Interviewer: The target is a gammaproteobacterial thiol reductase thioredoxin: MTTGYPDFNPDYRDDAPTIVDVEAWAGYAILEFGASWCGHCLSAEPVIKNVLVDHPQLPHIRIADGRGKKLGRLFRVKLWPTLILLKDGQEIMRLVRPTRIAEVSDLLAVI

The starting design is a 71-residue minibinder: QEEEESPEDAHADDHAEANFREFERRLREQGEPVTEEALERAKEEIRREAPPAVFEKFVEYAERALARLRQ

Folding the sequences together gives this model.
Amino acid sequence: MTTGYPDFNPDYRDDAPTIVDVEAWAGYAILEFGASWCGHCLSAEPVIKNVLVDHPQLPHIRIADGRGKKLGRLFRVKLWPTLILLKDGQEIMRLVRPTRIAEVSDLLAVI
Amino acid sequence: QEEEESPEDAHADDHAEANFREFERRLREQGEPVTEEALERAKEEIRREAPPAVFEKFVEYAERALARLRQ
Repeated sequence: MTTGYPDFNPDYRDDAPTIVDVEAWAGYAILEFGASWCGHCLSAEPVIKNVLVDHPQLPHIRIADGRGKKLGRLFRVKLWPTLILLKDGQEIMRLVRPTRIAEVSDLLAVI
Repeated sequence: QEEEESPEDAHADDHAEANFREFERRLREQGEPVTEEALERAKEEIRREAPPAVFEKFVEYAERALARLRQ
């Protein structure tokens, strides 16, 4: 198996934080909602990684979404991947299905 | 009243198409051709990981590709 993905690592956490946990966070963070099997998420991964490699101190939490996943419903995620920029636990911006590096760079420009 | 908003339920064909394009992209980056063996591996991976509706649509894309190989 030879791909551009991390091999055999779970990319999306099934043990998502609760909304109460999220709202208590300080500083900036990125939530990425999606699923490891989702083709759109796989296509976006190198685009997202290209930008985030320059922001190693920015927490980046990948959250499994789908049926029965409460956090994604609380953030009203409709499409994957969806990146949500948080400041002090509150959403200040989101980006849906990025295809270009500039889109991800622009999301982070307010930091 | 606000049910059936799950991304995977609403967009099975959209997900299957994206997965098939990603399968093709990966092979191109590796300099590998689309083969029957590669298609079978991809179908098995999708079968195990994705919802059944997505898998069923993915099989349609894979079968079209297989038919082209056999011509």

How does it sit?

Designer: Nothing here is measured in a lab; structures and effects alike are computer predictions. The binder's first helix runs from target Arg67 and Trp80, past His40, to Leu42 and Ser43. The binder's Ala50 and Pro51, in a loop, and Val54, in helix 3, gather around target Trp37.

Interviewer: Mutations are always in the binder, and the baseline is the best design so far. In helix 1, Asp14 hydrogen-bonds to target His40 and forms a salt bridge with target Arg97. Is Asp14Asn an upgrade or a downgrade?

Designer: A predicted downgrade. Asparagine hydrogen-bonds to both partners, but the salt bridge is gone, so the charge probably matters.

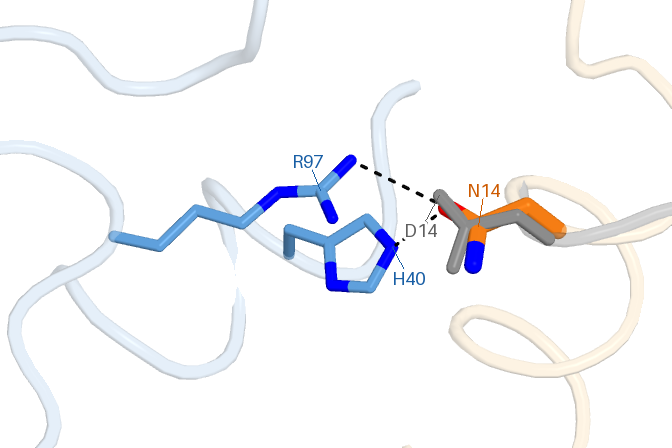
Asp14Asn beside target His40 and Arg97, with the old side chain gray, the new one orange and target residues blue. Here and below, any dashes link polar atoms that lie close in one sampled model; some don't hold up in repeat predictions, and the text doesn't count them.

Interviewer: Further along, Arg26 has no steady target contact. Say we make Arg26Tyr: gain, loss or no real change?

Designer: No real change is predicted, so the baseline stays. Tyrosine rests against target Gly4, Tyr5 and Pro6, but that extra contact apparently adds little.

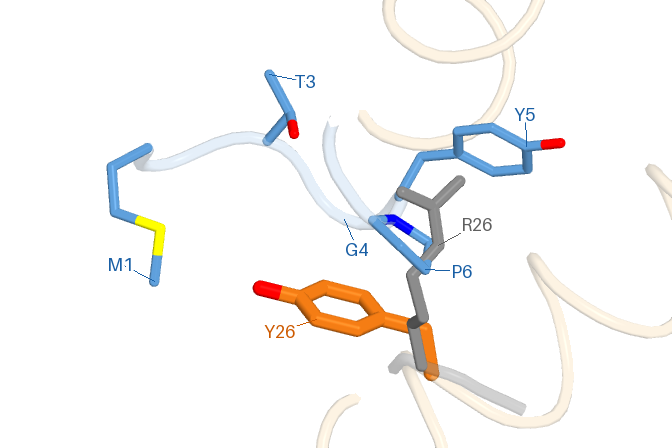
Arg26Tyr near target Gly4, Tyr5 and Pro6.

Interviewer: Early in helix 1, Glu8 lies against target Trp37, Gly66 and Trp80 and hydrogen-bonds to the backbone of target Arg67. True or false: Glu8Pro would favor binding.

Designer: False; it is expected to disfavor binding. Proline only grazes target Arg67, and binder Pro7 leaves target Trp80. Losing glutamate's contacts likely explains it.

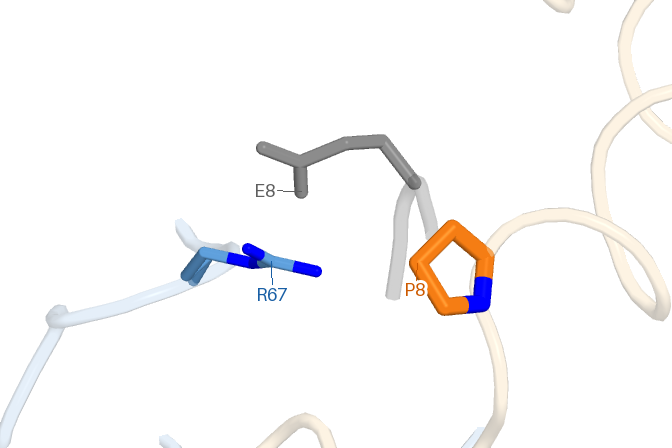
Glu8Pro near target Arg67, with the old binder laid onto the new pose.

Interviewer: Glu8Leu/Pro51Trp replaces that glutamate and the loop proline resting on target Trp37. Upgrade or downgrade?

Designer: A computed downgrade. The pose shifts, with Leu8 against target Lys78 and Trp80, and Trp51 against target Trp37 and Trp80. The lost backbone hydrogen bond may contribute, though either mutation could be responsible.

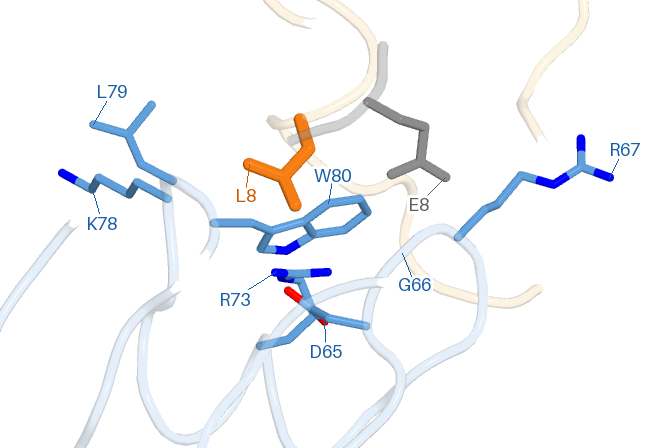
Glu8Leu among target Arg67, Lys78 and Trp80.

Interviewer: Midway along helix 1, Asn19 hydrogen-bonds to the backbone of target Trp37. Does Asn19Trp bring a gain, a loss or no real change?

Designer: A large predicted loss. Tryptophan lies against target Trp37 and Gly39 without that bond, and new hydrogen bonds elsewhere don't compensate. The site seems to suit a small polar group.

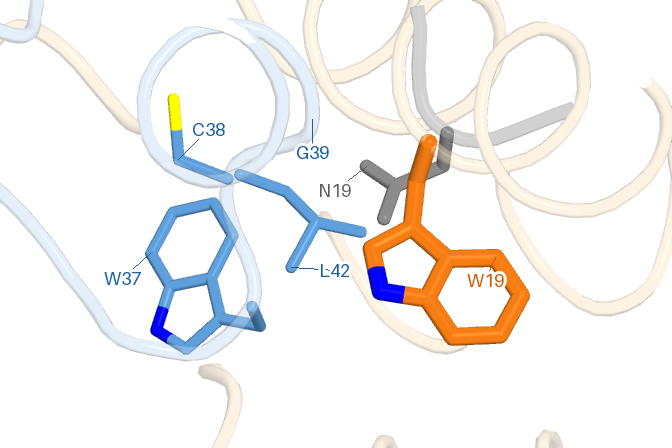
Asn19Trp beside target Trp37, Cys38 and Gly39.

Interviewer: Glu8Asp/Gln30Asp shortens the glutamate by target Arg67 and changes a helix 1 residue with no steady contact. True or false: this favors binding.

Designer: False; predicted binding weakens. Asp8 keeps glutamate's partners and Asp30 stays off the target, so the contacts don't explain it.

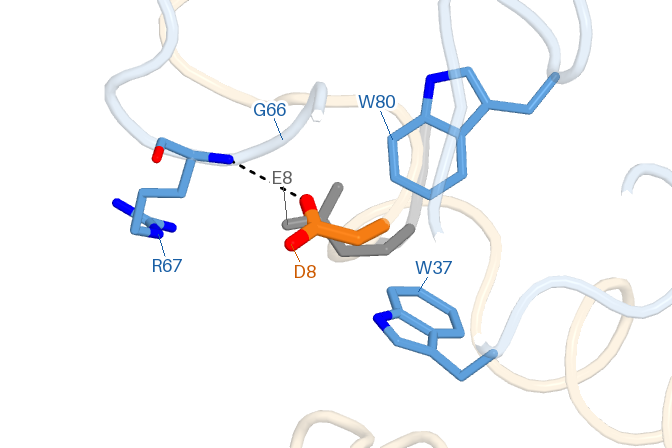
Glu8Asp among target Trp37, Gly66, Arg67 and Trp80.

Interviewer: In helix 1, Ala10 has no steady partner, while Ala18 sits against target Gly39 and His40. Is Ala10Asp/Ala18Gly an upgrade or a downgrade?

Designer: A predicted upgrade, and the new baseline. Asp10 makes no steady contact and Gly18 only brushes the target. However, Asn19 gains a hydrogen bond to the backbone of target Gly39, and Pro7 trades target Lys78 for Gly66 and Arg73. Removing the methyl group may let the helix settle closer, but neither mutation is seen alone.

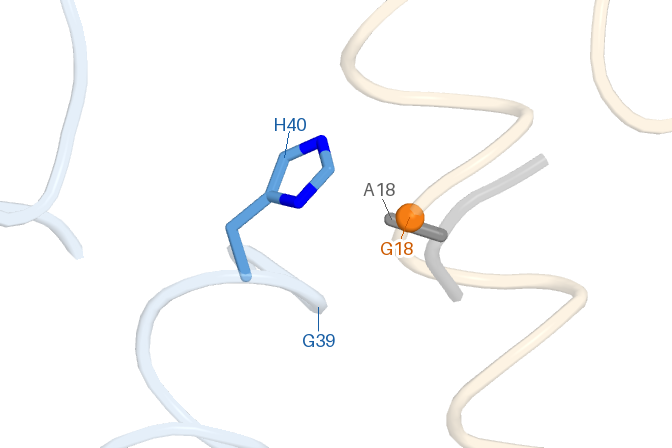
Ala18Gly facing target Gly39 and His40.

Interviewer: Glu49, in helix 2, just grazes target Trp37. Suppose we introduce Glu49Tyr: gain, loss or no real change?

Designer: A modelled loss. Tyrosine reaches target Phe8, and binder Glu45 meets target Tyr5. Those added contacts leave the decline unexplained.

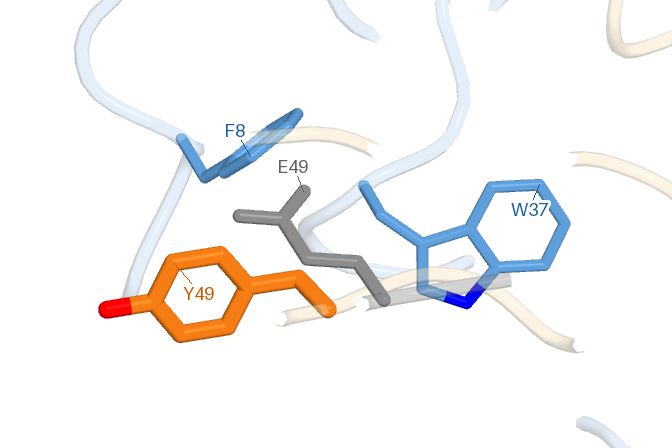
Glu49Tyr near target Phe8 and Trp37.

Interviewer: Glu5, in the opening loop, forms a salt bridge with target Arg73, and Glu8 still holds the backbone of target Arg67. True or false: Glu5Asp/Glu8Lys would favor binding.

Designer: False; it is predicted to hurt. The pose shifts, Lys8 has no steady contact, and binder Pro7 and His11 lose contacts too. Asp5 keeps the bridge but sits near target Asp65. Both that like-charge pairing and the loss of Glu8 could contribute.

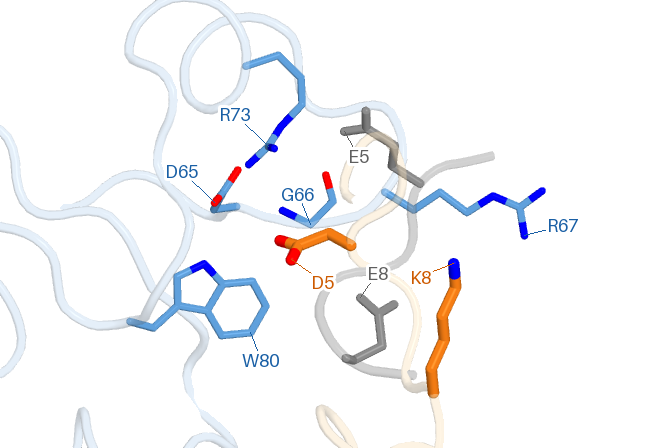
Glu5Asp/Glu8Lys near target Asp65, Arg67 and Arg73, with the old binder laid onto the new pose.

Interviewer: Asp14 engages target His40 and Arg97, and Ala50 touches target Trp37. Is Asp14Glu/Ala50Glu an upgrade or a downgrade?

Designer: A large computed downgrade. The variant can't be placed reliably on the target, so its contacts are unknown. Perhaps one or both sites lack room for a longer side chain.

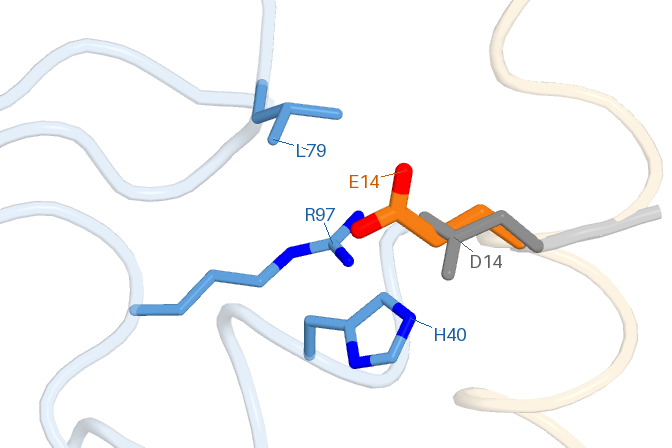
Asp14Glu near target His40, Leu79 and Arg97, with the variant laid onto the earlier design's pose.

Interviewer: Say we change only that alanine on target Trp37, with Ala50Val. Gain, loss or no real change?

Designer: A large loss in predicted binding. Valine still touches target Trp37, but Asn19 loses its bond to target Gly39. The branched side chain may be too bulky for a close fit.

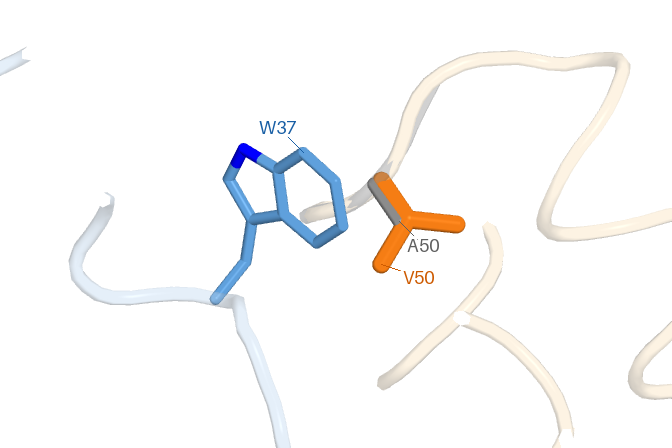
Ala50Val against target Trp37.

Interviewer: In helix 1, Glu22 touches target Leu42 and hydrogen-bonds to target Ser43, while Arg26 skims that leucine. True or false: Glu22Arg/Arg26Lys would favor binding.

Designer: False; it is expected to disfavor binding strongly. Arg22 stays on target Leu42, Lys26 has no steady contact, and binder Arg25 takes over the bond to target Ser43. A long, positive side chain may suit position 22 poorly, but the two effects can't be separated.

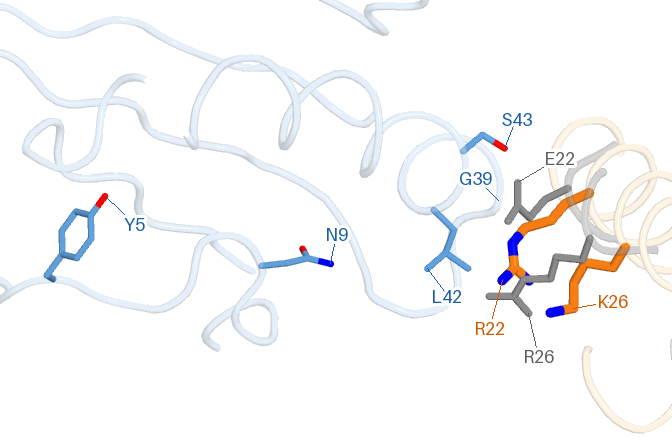
Glu22Arg/Arg26Lys near target Leu42 and Ser43.

Interviewer: His15, in helix 1, rests on target Trp37 and Trp80. Is His15Glu/Glu22Tyr, which also replaces the glutamate by target Ser43, an upgrade or a downgrade?

Designer: A predicted upgrade, and both mutations carry forward. Glu15 keeps target Trp37 and adds a salt bridge to target Arg97, while Tyr22 spreads over target Gly39, Leu42 and Ser43. Charge pairing, broader packing or both may help.

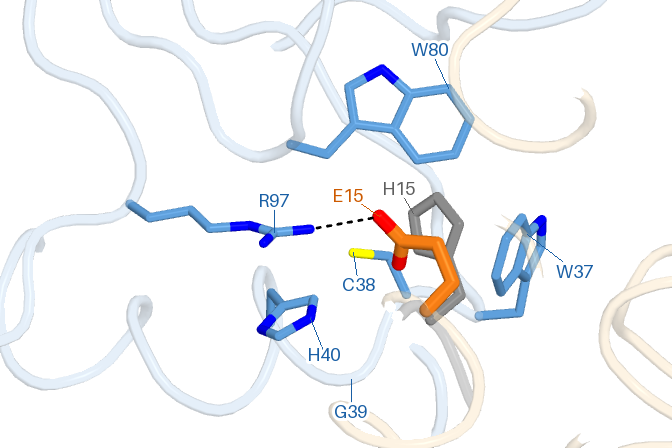
His15Glu among target Trp37, Trp80 and Arg97.

Interviewer: On the same helix, His11 touches target Leu79 and Arg25 hydrogen-bonds to target Ser43. With His11Gln/Arg25Met, is there a gain, a loss or no real change?

Designer: No real change is computed, so the baseline stands. Gln11 only brushes target Trp80, and Met25 has no steady partner. The old contacts may be dispensable, or offset by a new salt bridge from binder Glu4 to target Arg76.

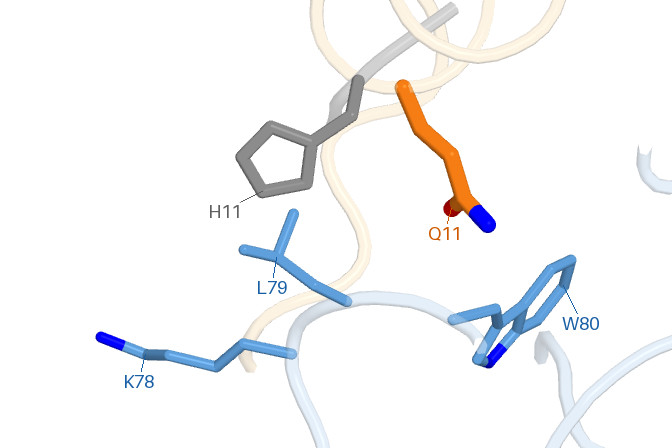
His11Gln near target Lys78, Leu79 and Trp80.

Interviewer: Pro7, at the start of helix 1, now lies against target Lys78 and Trp80. True or false: Pro7Tyr would favor binding.

Designer: True, by prediction, and it joins the baseline. Tyrosine lines target Lys78, Leu79 and Trp80, and hydrogen-bonds to target Arg97 and the backbone of target Trp80. A ring with a polar tip seems to suit this loop, outweighing some contacts lost elsewhere.

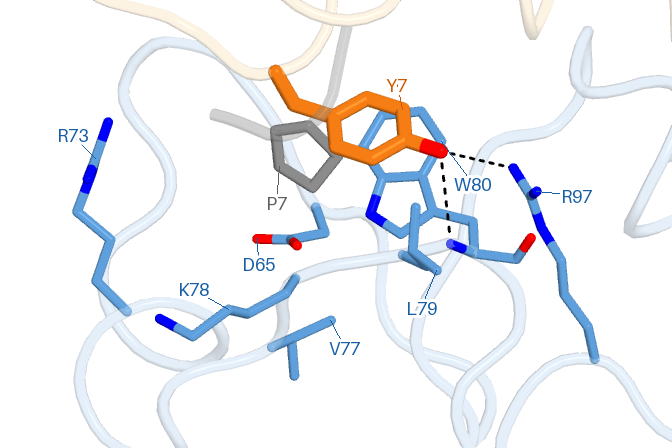
Pro7Tyr among target Lys78, Leu79, Trp80 and Arg97.

Interviewer: Tyr7Val/Ala42Gly replaces that tyrosine and a helix 2 alanine with no steady contact. Upgrade or downgrade?

Designer: A modelled downgrade. Valine touches the same three loop residues but makes neither hydrogen bond. That suggests the hydroxyl matters, although Gly42, still off the target, might also loosen its helix.

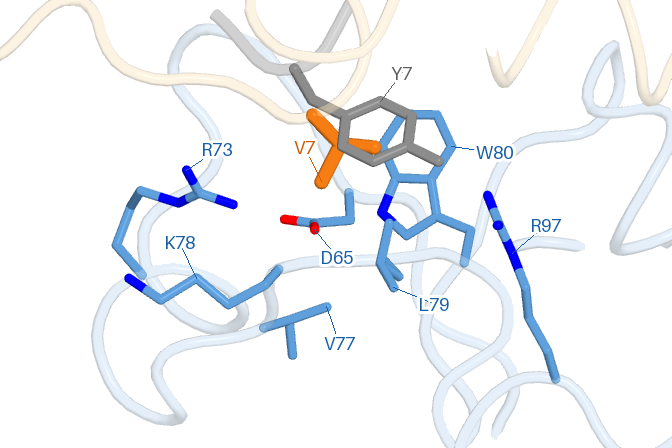
Tyr7Val among target Lys78, Leu79, Trp80 and Arg97.

Interviewer: In helix 2, Glu45 touches target Tyr5, and Ile46 has no steady partner. Say we make Glu45Met/Ile46Val: gain, loss or no real change?

Designer: A predicted loss. Met45 covers target Tyr5, Asp7 and Phe8, and Val46 grazes the last of these, but binder Ser6 and Glu8 lose their hydrogen bonds to target Arg67. Contact gained at one edge may cost more at the other.

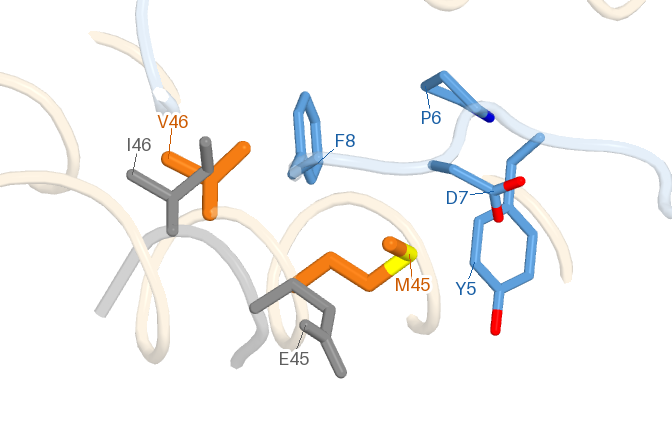
Glu45Met/Ile46Val beside target Tyr5, Asp7 and Phe8.

Interviewer: Asn19 still bonds to the backbone of target Trp37, and Glu45 rests on target Tyr5. True or false: Asn19Leu/Glu45Val would favor binding.

Designer: False; weaker binding is expected. Leu19 touches target Gly39 and Val45 meets target Tyr5 and Phe8, while both hydrogen bonds to target Arg67 vanish again. Like tryptophan, leucine loses asparagine's bond, a plausible cause, though Val45 may share the blame.

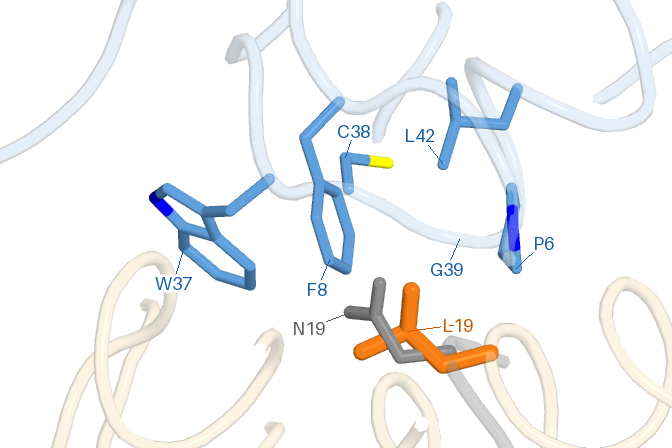
Asn19Leu beside target Trp37, Cys38 and Gly39.

Interviewer: Tyr22 now sits against target Pro6, Leu42 and Ser43. Is Tyr22Ser an upgrade or a downgrade?

Designer: A large predicted downgrade. Serine reaches only target Leu42, and Asp14 loses its backbone hydrogen bond with target His40. The ring's broad surface probably helps seat the helix.

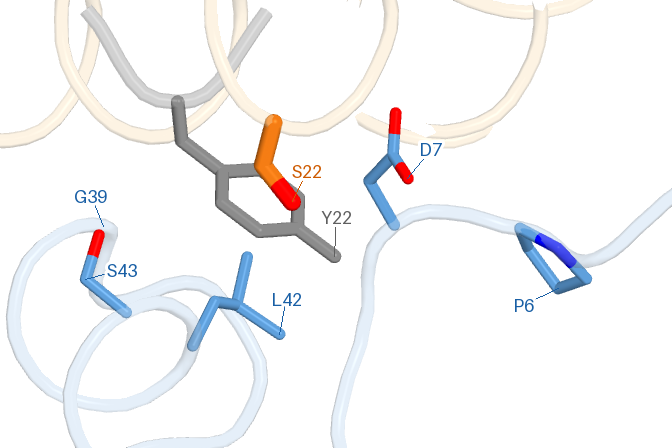
Tyr22Ser near target Pro6, Leu42 and Ser43.

Interviewer: Which design comes out best?

Designer: The one carrying Pro7Tyr/Ala10Asp/His15Glu/Ala18Gly/Glu22Tyr, which has a confidently modelled interface and far better predicted binding than the start: QEEEESYEDDHADDEAEGNFRYFERRLREQGEPVTEEALERAKEEIRREAPPAVFEKFVEYAERALARLRQ

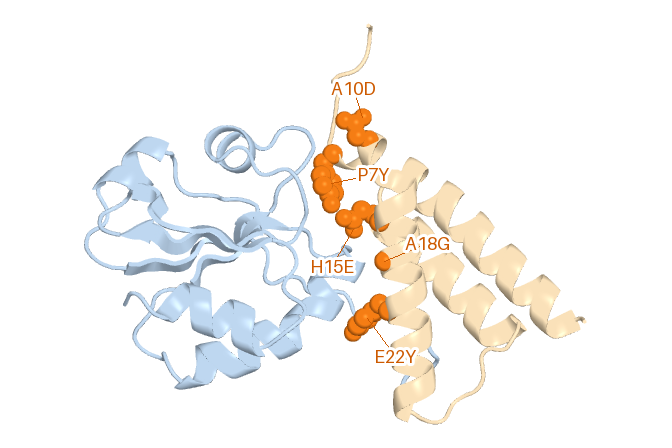
The final complex, with the target pale blue, the binder pale orange and side chains that differ from the start as orange spheres.

Interviewer: What does this target want from a binder?

Designer: The predictions favor a first helix held by two tyrosines: Tyr7 packing and hydrogen-bonding at the target's Trp80 loop, and Tyr22 covering target Pro6, Leu42 and Ser43. Between them, they favor Glu8 and Asn19 bonding to the target's backbone, and the acidic Asp14 and Glu15 facing target Arg97. Small residues appear to suit position 18, by target Gly39, and position 50, on target Trp37. The support for Asp10, Glu15 and Gly18 comes only from paired mutations.

They disfavor neutralizing Asp14, putting hydrophobic bulk at 19, enlarging Ala50 or shrinking Tyr22 to serine, and every variant replacing Glu8 fares worse. Extra packing from helix 2 onto target Tyr5 and Phe8 brings no predicted benefit, so preserving the first helix's contacts comes first.